# Fitting an antibody to a bacterial OCH1-like protein

The surface this antibody covers runs from the face of a helix, across a neighbouring strand, to an asparagine-bearing loop. It belongs to a bacterial protein, possibly a single domain, from the family of mannosyltransferase OCH1 and related enzymes. The structures here are modelled, so every binding effect is a prediction rather than a measurement.

Target: MIPKIIHYCWFGRSPLSELTKQCIASWEKYCPEYKIIRWDENNVDLNSCSFVRQAYKEKKWAFVSDYVRLKVVNEYGGIYLDTDVELIKPLDDLLIYPAYIGL

Starting antibody Fv: VH: QVQLVESGGVVVQPGGSLRLSCAASGFTFSDYNMHWVRQAPGKGLEWVSLIKALTGTAHYSDSVKGRFTISRDNSKNSLYLQMNSLRTEDTALYYCAKDLMGYSGNGDFDAWGQGTLVTVSS VL: QSVLTQPPSASGTPGQRVTISCSGSSADLLNNLVNWYQHLPGTAPKLLIYSNSNRPSGVPDRFSGSKSGTSASLAISGLQSEDEADYYCAAWDNNNRGVFGGGTKLTVL

A model of the two together, with the target as the first chain:
Amino acid sequence: MIPKIIHYCWFGRSPLSELTKQCIASWEKYCPEYKIIRWDENNVDLNSCSFVRQAYKEKKWAFVSDYVRLKVVNEYGGIYLDTDVELIKPLDDLLIYPAYIGL
Amino acid sequence: QVQLVESGGVVVQPGGSLRLSCAASGFTFSDYNMHWVRQAPGKGLEWVSLIKALTGTAHYSDSVKGRFTISRDNSKNSLYLQMNSLRTEDTALYYCAKDLMGYSGNGDFDAWGQGTLVTVSS
Amino acid sequence: QSVLTQPPSASGTPGQRVTISCSGSSADLLNNLVNWYQHLPGTAPKLLIYSNSNRPSGVPDRFSGSKSGTSASLAISGLQSEDEADYYCAAWDNNNRGVFGGGTKLTVL
């Protein structure tokens, strides 16, 4: 059974955007039993490997997030969501299918 | 600087009701999940309740679920705990606590008030 | 239902290193980040360690945290008399509920 954890990353030390807040609010609304864990400069060791350190120095936030995603999902389980993913249904019913990915 | 000030703790009889308040300053209150934590006399810390910043979704410990209601008023920078059907085991010092990270914080309480004492006694 | 277990007491002399353990069910600690709080009598609790091993600004580096499997540890090196306090580990269970350990009273001899 996959643990009911949603992980996300926010690197760059900027305030969350209004879009990101809207996406996270949708996670709280549709997945109220999921624990949501934020990963940023406060709790990630950015010197853990040269790729992460260099990616952070070059402001390649997506590369930093890719490394952290693999590490935290492997260590803690659960599901990683990008901060531009807005949910329209519970994850248990829909599995990770963003509403704005239209057909 | 961050400041949290609890109030409303008094002596109350079993079965009674009481509302605690927590006034916040020195940070953008609306950005942060907020918590209540209590400590009964001679006992350790016990987490009581959480209210989320983005949605107002609330969570409770099993010991208070159904009897206590956490709420917030962002326009007044205030957190509340409505306590109903009080029991003697609810006697404790009640702390207001702030989550370290804004929005979907991880439950790291980086600021606490001094607490307000609730005594439930006949 | 999560339980975090700490020794009820610990002691050391000034300058020594003291370790306080925190253990729980494998499911809770395998999927959780562990925090540590210092609670001096008559004051508000203070965050010492968050996300297993990180120190907030203003916490001396002689306080360190670690986690391995279902066990977490707070280490205090260079023990000082002002370190005499209650210490609590804490984590979040899989039902969005906070769990504190029972606390460890540290005595500085």

H: and L: mark the antibody's heavy and light chains, numbered sequentially, and target residues have no prefix. Each round modifies the current lead, initially the starting antibody, and is compared with it.

## The helix and the central strand

Round 1 pairs H:L54→R with H:M101→D. The leucine in CDR-H2 rests on K21, I24 and A25 of the helix, and the methionine in CDR-H3 on R38 and N43. The variant is predicted to bind far less tightly. The arginine forms a salt bridge with E28, but H:T55 loses its hydrogen bond there, and the aspartate only grazes R38. Trading nonpolar packing for charge may be costly, though the two effects cannot be separated.

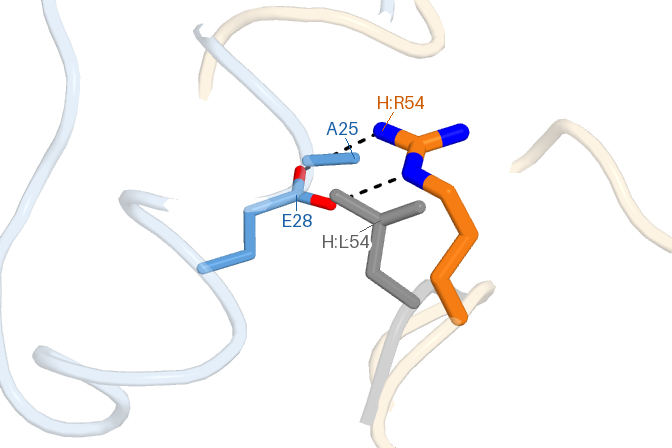
H:L54→R near A25 and E28, with the old binder laid onto the new pose, the old side chain gray, the new one orange and target residues blue. In every panel, a dashed line is a polar contact in that particular model; the text follows the consensus of the predictions, so the two can differ.

Round 2 tries H:Y103→F. The tyrosine packs against L16 and K21, and hydrogen-bonds to K21 through its side chain and Y8 through its backbone. Modelled binding is essentially unchanged. Phenylalanine loses both bonds but keeps the packing and adds I24, suggesting that the ring matters more than the hydroxyl.

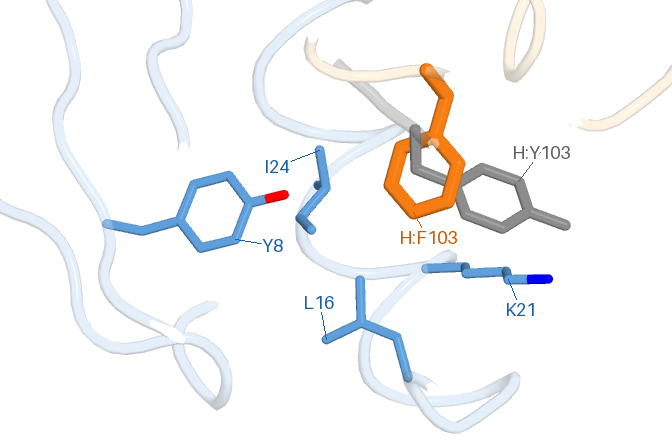
H:Y103→F beside Y8, L16, K21 and I24.

## CDR-L1 and the heavy-chain contacts

Round 3 makes L:L30→I, where the leucine merely brushes E75 and Y76. For predicted binding, the substitution is neutral. Isoleucine makes no lasting contact, as suits a peripheral position.

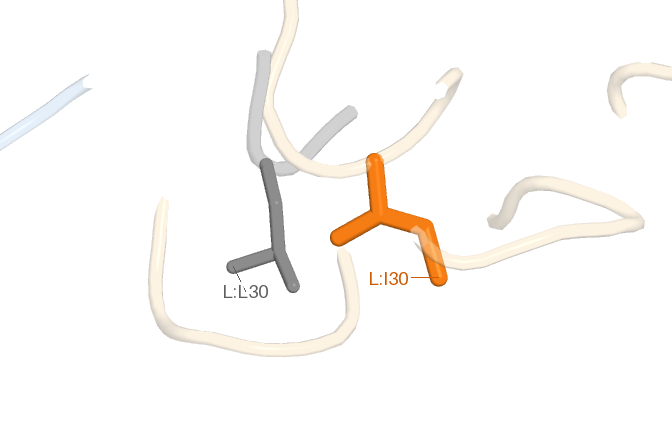
L:L30→I, with no target residue near enough to draw.

Round 4 combines H:Y103→G and H:S104→R. The tyrosine lies on L16 and K21, while the serine hydrogen-bonds to E28 and touches I36. The prediction is a much worse binder. No reliable bound arrangement emerges, so the loss of the ring, the bulk of arginine or both could be responsible.

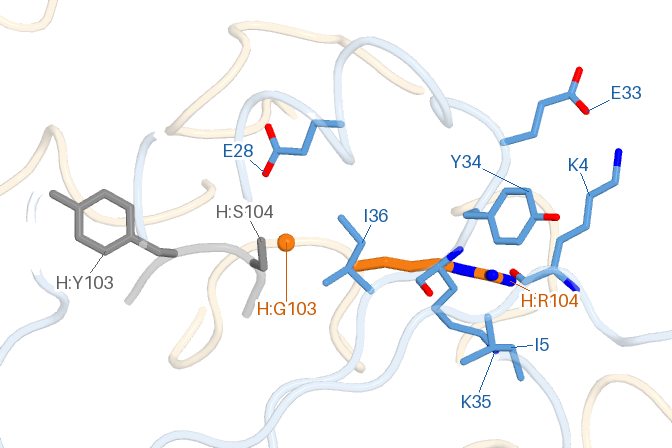
H:Y103→G and H:S104→R laid onto the earlier design's pose, near E28, Y34, K35 and I36.

Round 5 tests L:N31→Y, at an asparagine whose backbone hydrogen-bonds to K35. The variant is expected to bind about as tightly as the current lead. The ring settles against P3 and Y76, perhaps merely making up for the K35 bond, which disappears.

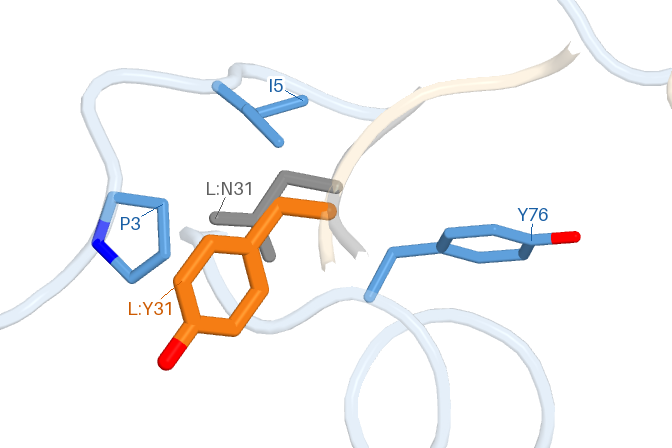
L:N31→Y beside P3, I5 and Y76.

## CDR-H2 and the light-chain edge

Round 6 introduces H:K52→S. The lysine lies against E28 without forming a salt bridge. Modelled binding improves, and this variant becomes the current lead. Serine hydrogen-bonds to E28, while H:S104 leaves E28 and I36 for R38, and H:G105 gains a backbone-to-backbone bond with I36. The shorter side chain probably suits E28 while letting CDR-H3 settle against the strand. Opposite charges need suitable geometry to pay off.

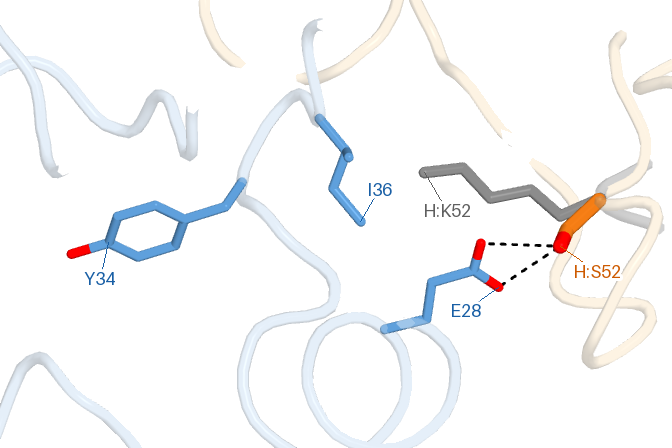
H:K52→S beside E28, Y34 and I36.

Round 7 applies H:L54→A to the leucine covering K21, I24 and A25. The predicted effect is neutral. Alanine reaches only A25, but H:Y103 picks up I24 and H:D31 forms a salt bridge with K21, which may compensate.

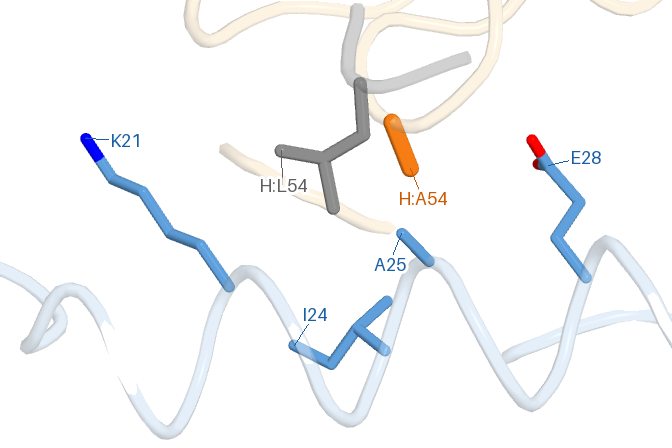
H:L54→A facing K21, I24, A25 and E28.

Round 8 joins H:L54→Y, at that same helix contact, with L:L33→F, whose leucine rests on W39 and Y76. The result is a far weaker predicted binder. Tyrosine keeps K21 and A25 but loses I24, and phenylalanine exchanges W39 for I37. The larger rings may fit poorly, but neither is tested alone.

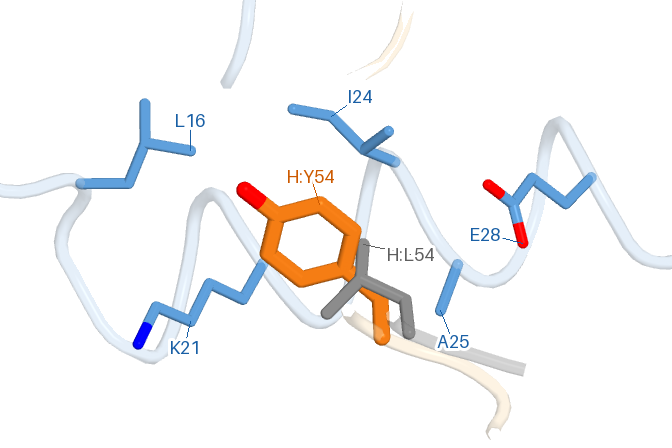
H:L54→Y facing K21, I24, A25 and E28.

Round 9 returns to L:N31→Y, now in a design where the asparagine only skims Y76. In the model, this variant binds about as well as the current lead. Tyrosine again meets P3 and Y76, so extra contact at this edge seems to add little.

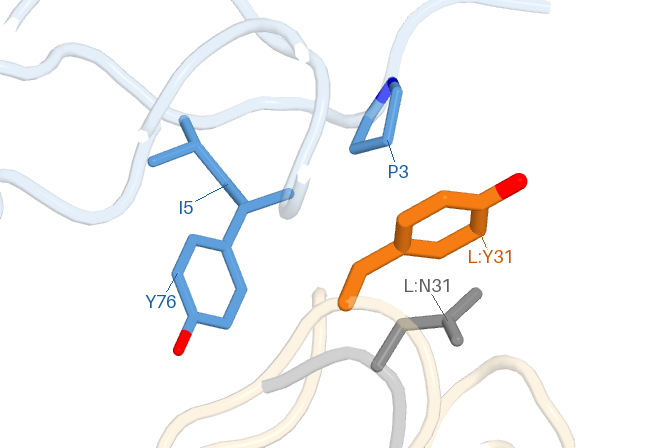
L:N31→Y near P3, I5 and Y76, in the design carrying H:S52.

## CDR-H3 and the light-chain contacts

Round 10 repeats H:Y103→F, with the tyrosine still on L16 and K21 and bonded to Y8 and K21. Computed binding is little changed. Phenylalanine retains the packing and the backbone bond to Y8, so the hydroxyl again looks dispensable.

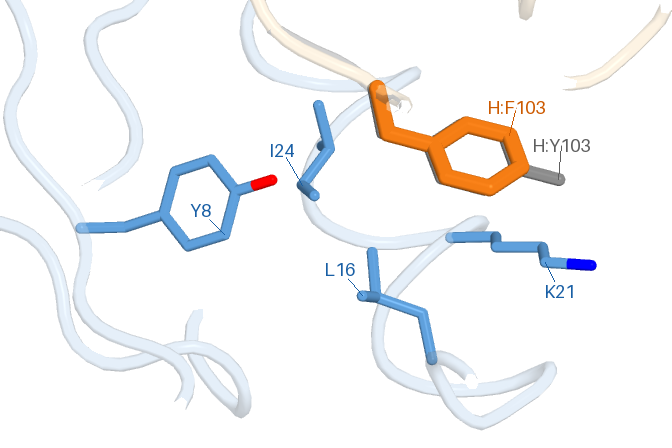
H:Y103→F near Y8, L16, K21 and I24, in the design carrying H:S52.

Round 11 replaces the same ring through H:Y103→R. For predicted binding, this is strongly detrimental. Arginine keeps Y8 and L16 but puts a positive charge beside K21, and H:G102 loses its backbone bond to R38. Repulsion and the missing ring are both plausible causes, since an aromatic face can lie along a lysine's hydrocarbon stem without opposing its charge.

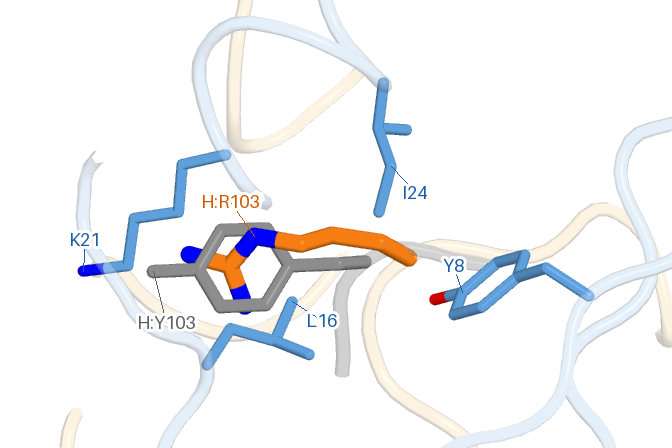
H:Y103→R beside Y8, L16, K21 and I24.

Round 12 couples L:L33→Y with L:N96→Y. The leucine touches W39 and Y76, and the asparagine K35. The pair is predicted to be a neutral change. Both tyrosines keep those partners, adding I37 and Y34 respectively. A ring can therefore be accommodated at L:33, which casts some suspicion on H:L54→Y in round 8.

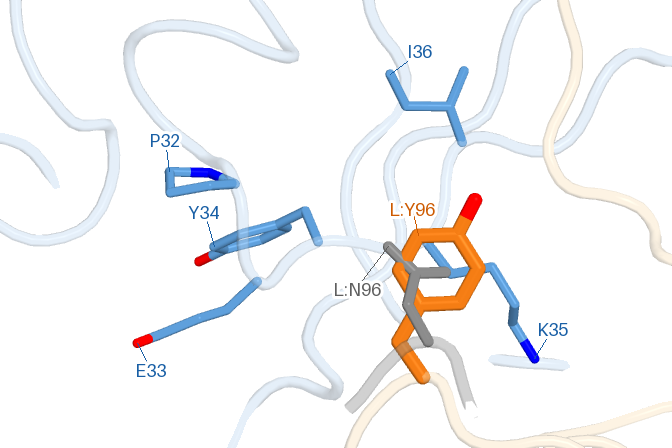
L:N96→Y beside P32, E33, Y34, K35 and I36.

Round 13 makes H:S104→L, at a serine now resting on R38. This variant is expected to bind much less tightly. Leucine reaches I24, E28 and I36, but H:G105 loses its backbone bond to I36 and H:L54 slips off A25. Bulk between helix and strand probably displaces the loop, which would also fit the result with arginine in round 4.

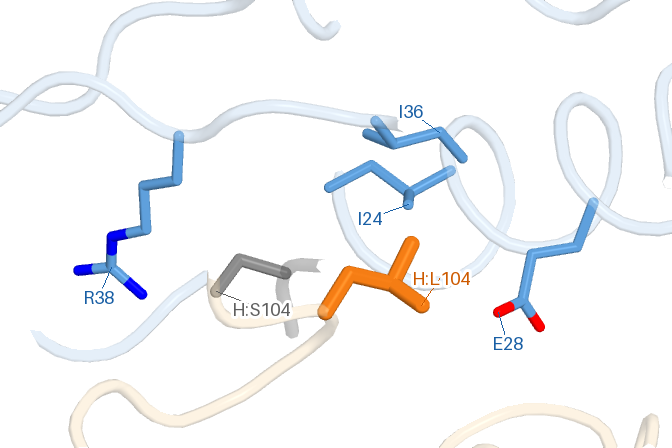
H:S104→L among I24, E28, I36 and R38.

## Around E28 and N43

Round 14 combines H:T55→H and L:S51→Q. The threonine packs on A25 and E28 and hydrogen-bonds to E28, while the serine hardly reaches N43. Modelled binding stays about level. Histidine lies against E28 and K29, bonding to E28 through its backbone, and glutamine bonds to N43. The loss of H:N106's contacts with I37 and R38 may cancel these gains.

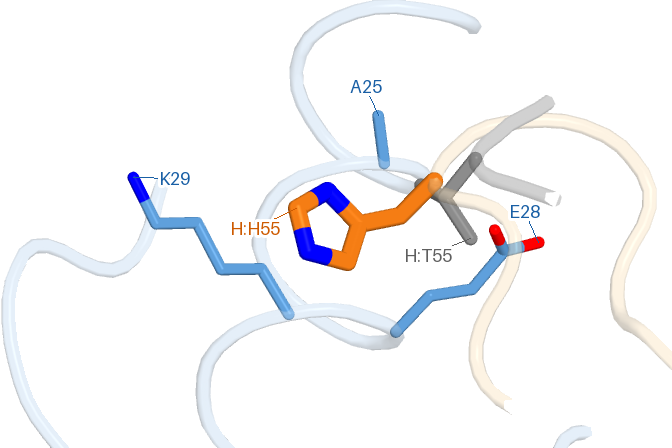
H:T55→H beside A25, E28 and K29.

Round 15 pairs H:T55→N with H:Y103→R, altering the threonine at A25 and E28 and the ring at L16 and K21. The combination is severely detrimental to predicted binding. The model finds no dependable placement. Arginine alone causes a large loss in round 11, so the asparagine's role remains unknown.

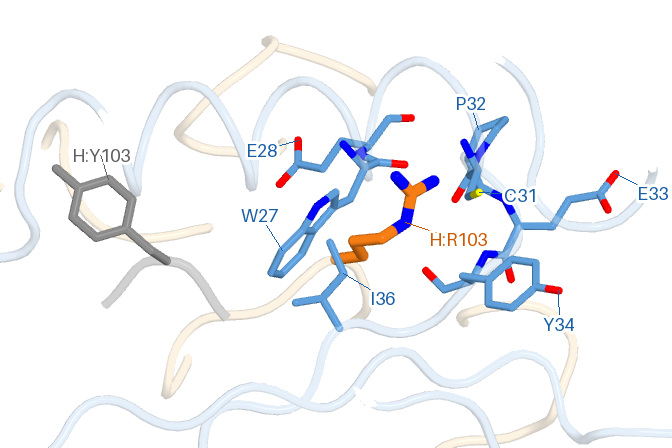
H:Y103→R laid onto the earlier design's pose, near W27, E28, P32, Y34 and I36.

Round 16 tries L:N54→L, where the asparagine leans on N43. The prediction is a binder of similar strength. Leucine makes the same contact, which apparently does not require a polar group.

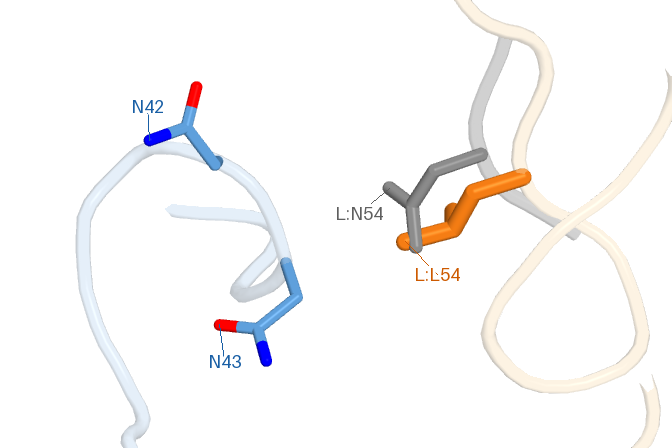
L:N54→L beside N42 and N43.

## Both flanks of the strand

Round 17 brings together H:Y103→K and L:N52→A. The tyrosine covers L16 and K21, and the asparagine hydrogen-bonds to Y76. The variant is expected to bind far more weakly. Its position on the target is uncertain. Another positive charge near K21 is a likely problem, although removing the Y76 bond may contribute.

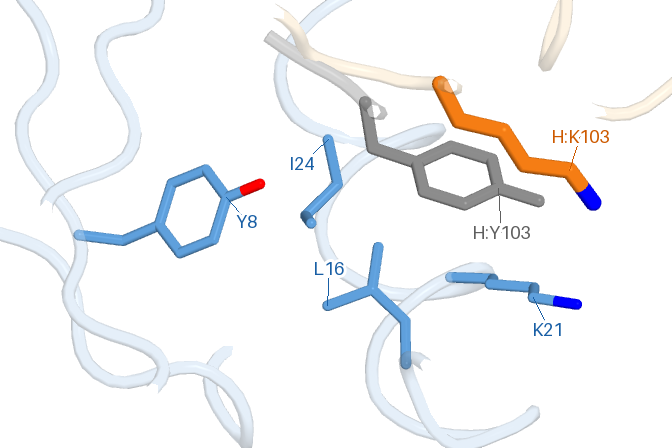
H:Y103→K beside Y8, L16, K21 and I24.

Round 18 combines H:N33→Y and H:M101→I. The asparagine has no consistent target contact, while the methionine packs on R38, N42 and N43. Modelled binding improves, and both substitutions enter the current lead. Isoleucine keeps all three partners, and tyrosine lightly touches E28 and I36. In CDR-H2, H:T55 gains a backbone bond to E28, and H:T57 and H:H59 engage P32. The pair may seat the heavy chain more closely, but neither substitution can be credited alone.

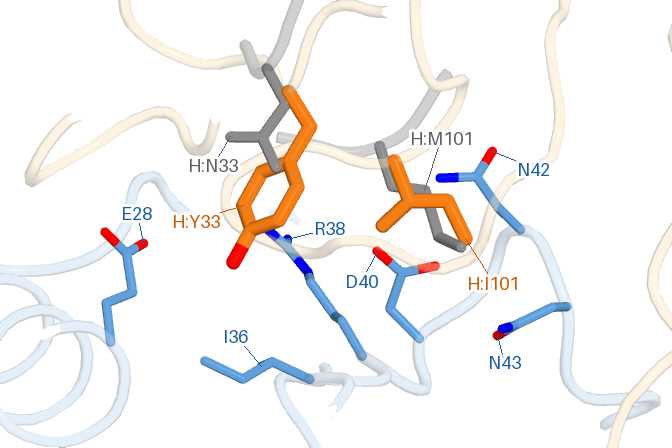
H:N33→Y and H:M101→I near E28, I36, R38, N42 and N43.

## The resulting complex

The best design carries H:N33→Y, H:K52→S and H:M101→I. It is predicted to bind far better than the starting antibody, with a confidently modelled interface.

Final antibody Fv: VH: QVQLVESGGVVVQPGGSLRLSCAASGFTFSDYYMHWVRQAPGKGLEWVSLISALTGTAHYSDSVKGRFTISRDNSKNSLYLQMNSLRTEDTALYYCAKDLIGYSGNGDFDAWGQGTLVTVSS VL: QSVLTQPPSASGTPGQRVTISCSGSSADLLNNLVNWYQHLPGTAPKLLIYSNSNRPSGVPDRFSGSKSGTSASLAISGLQSEDEADYYCAAWDNNNRGVFGGGTKLTVL

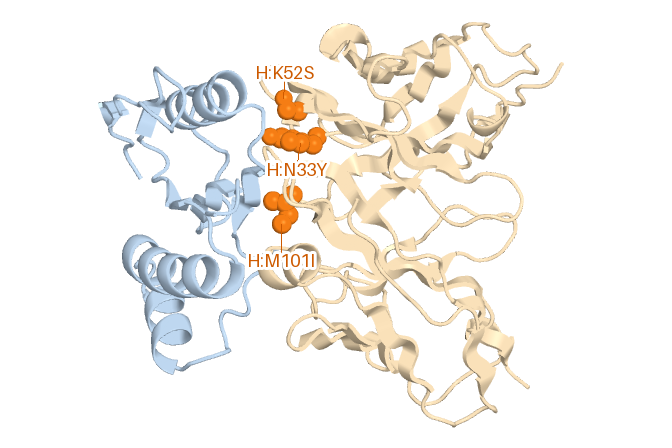
The final complex, with the target pale blue, the antibody pale orange and the side chains that differ from the start as orange spheres.

## What this surface asks of a binder

The predictions favor an uncharged aromatic ring at H:103, tyrosine or phenylalanine, against L16 and K21. They favor a small serine at H:104, which seems to leave H:G102, H:G105 and H:N106 free to hydrogen-bond along the strand from K35 to R38. At E28 they prefer serine to lysine at H:52, supported by H:T55. Leucine or alanine suits H:54 on the helix, and isoleucine at H:101, tested only together with tyrosine at H:33, suits the patch formed by R38, N42 and N43.

On the light chain, L:L33, L:Y50 and L:N52 hold W39, N42 and Y76, while the substitutions tried at L:30, L:31 and L:54 change little. The clearest things to avoid are positive charge at H:103 and bulk at H:104. Large residues at H:54 and aspartate at H:101 also deserve caution, though that evidence comes only from paired substitutions.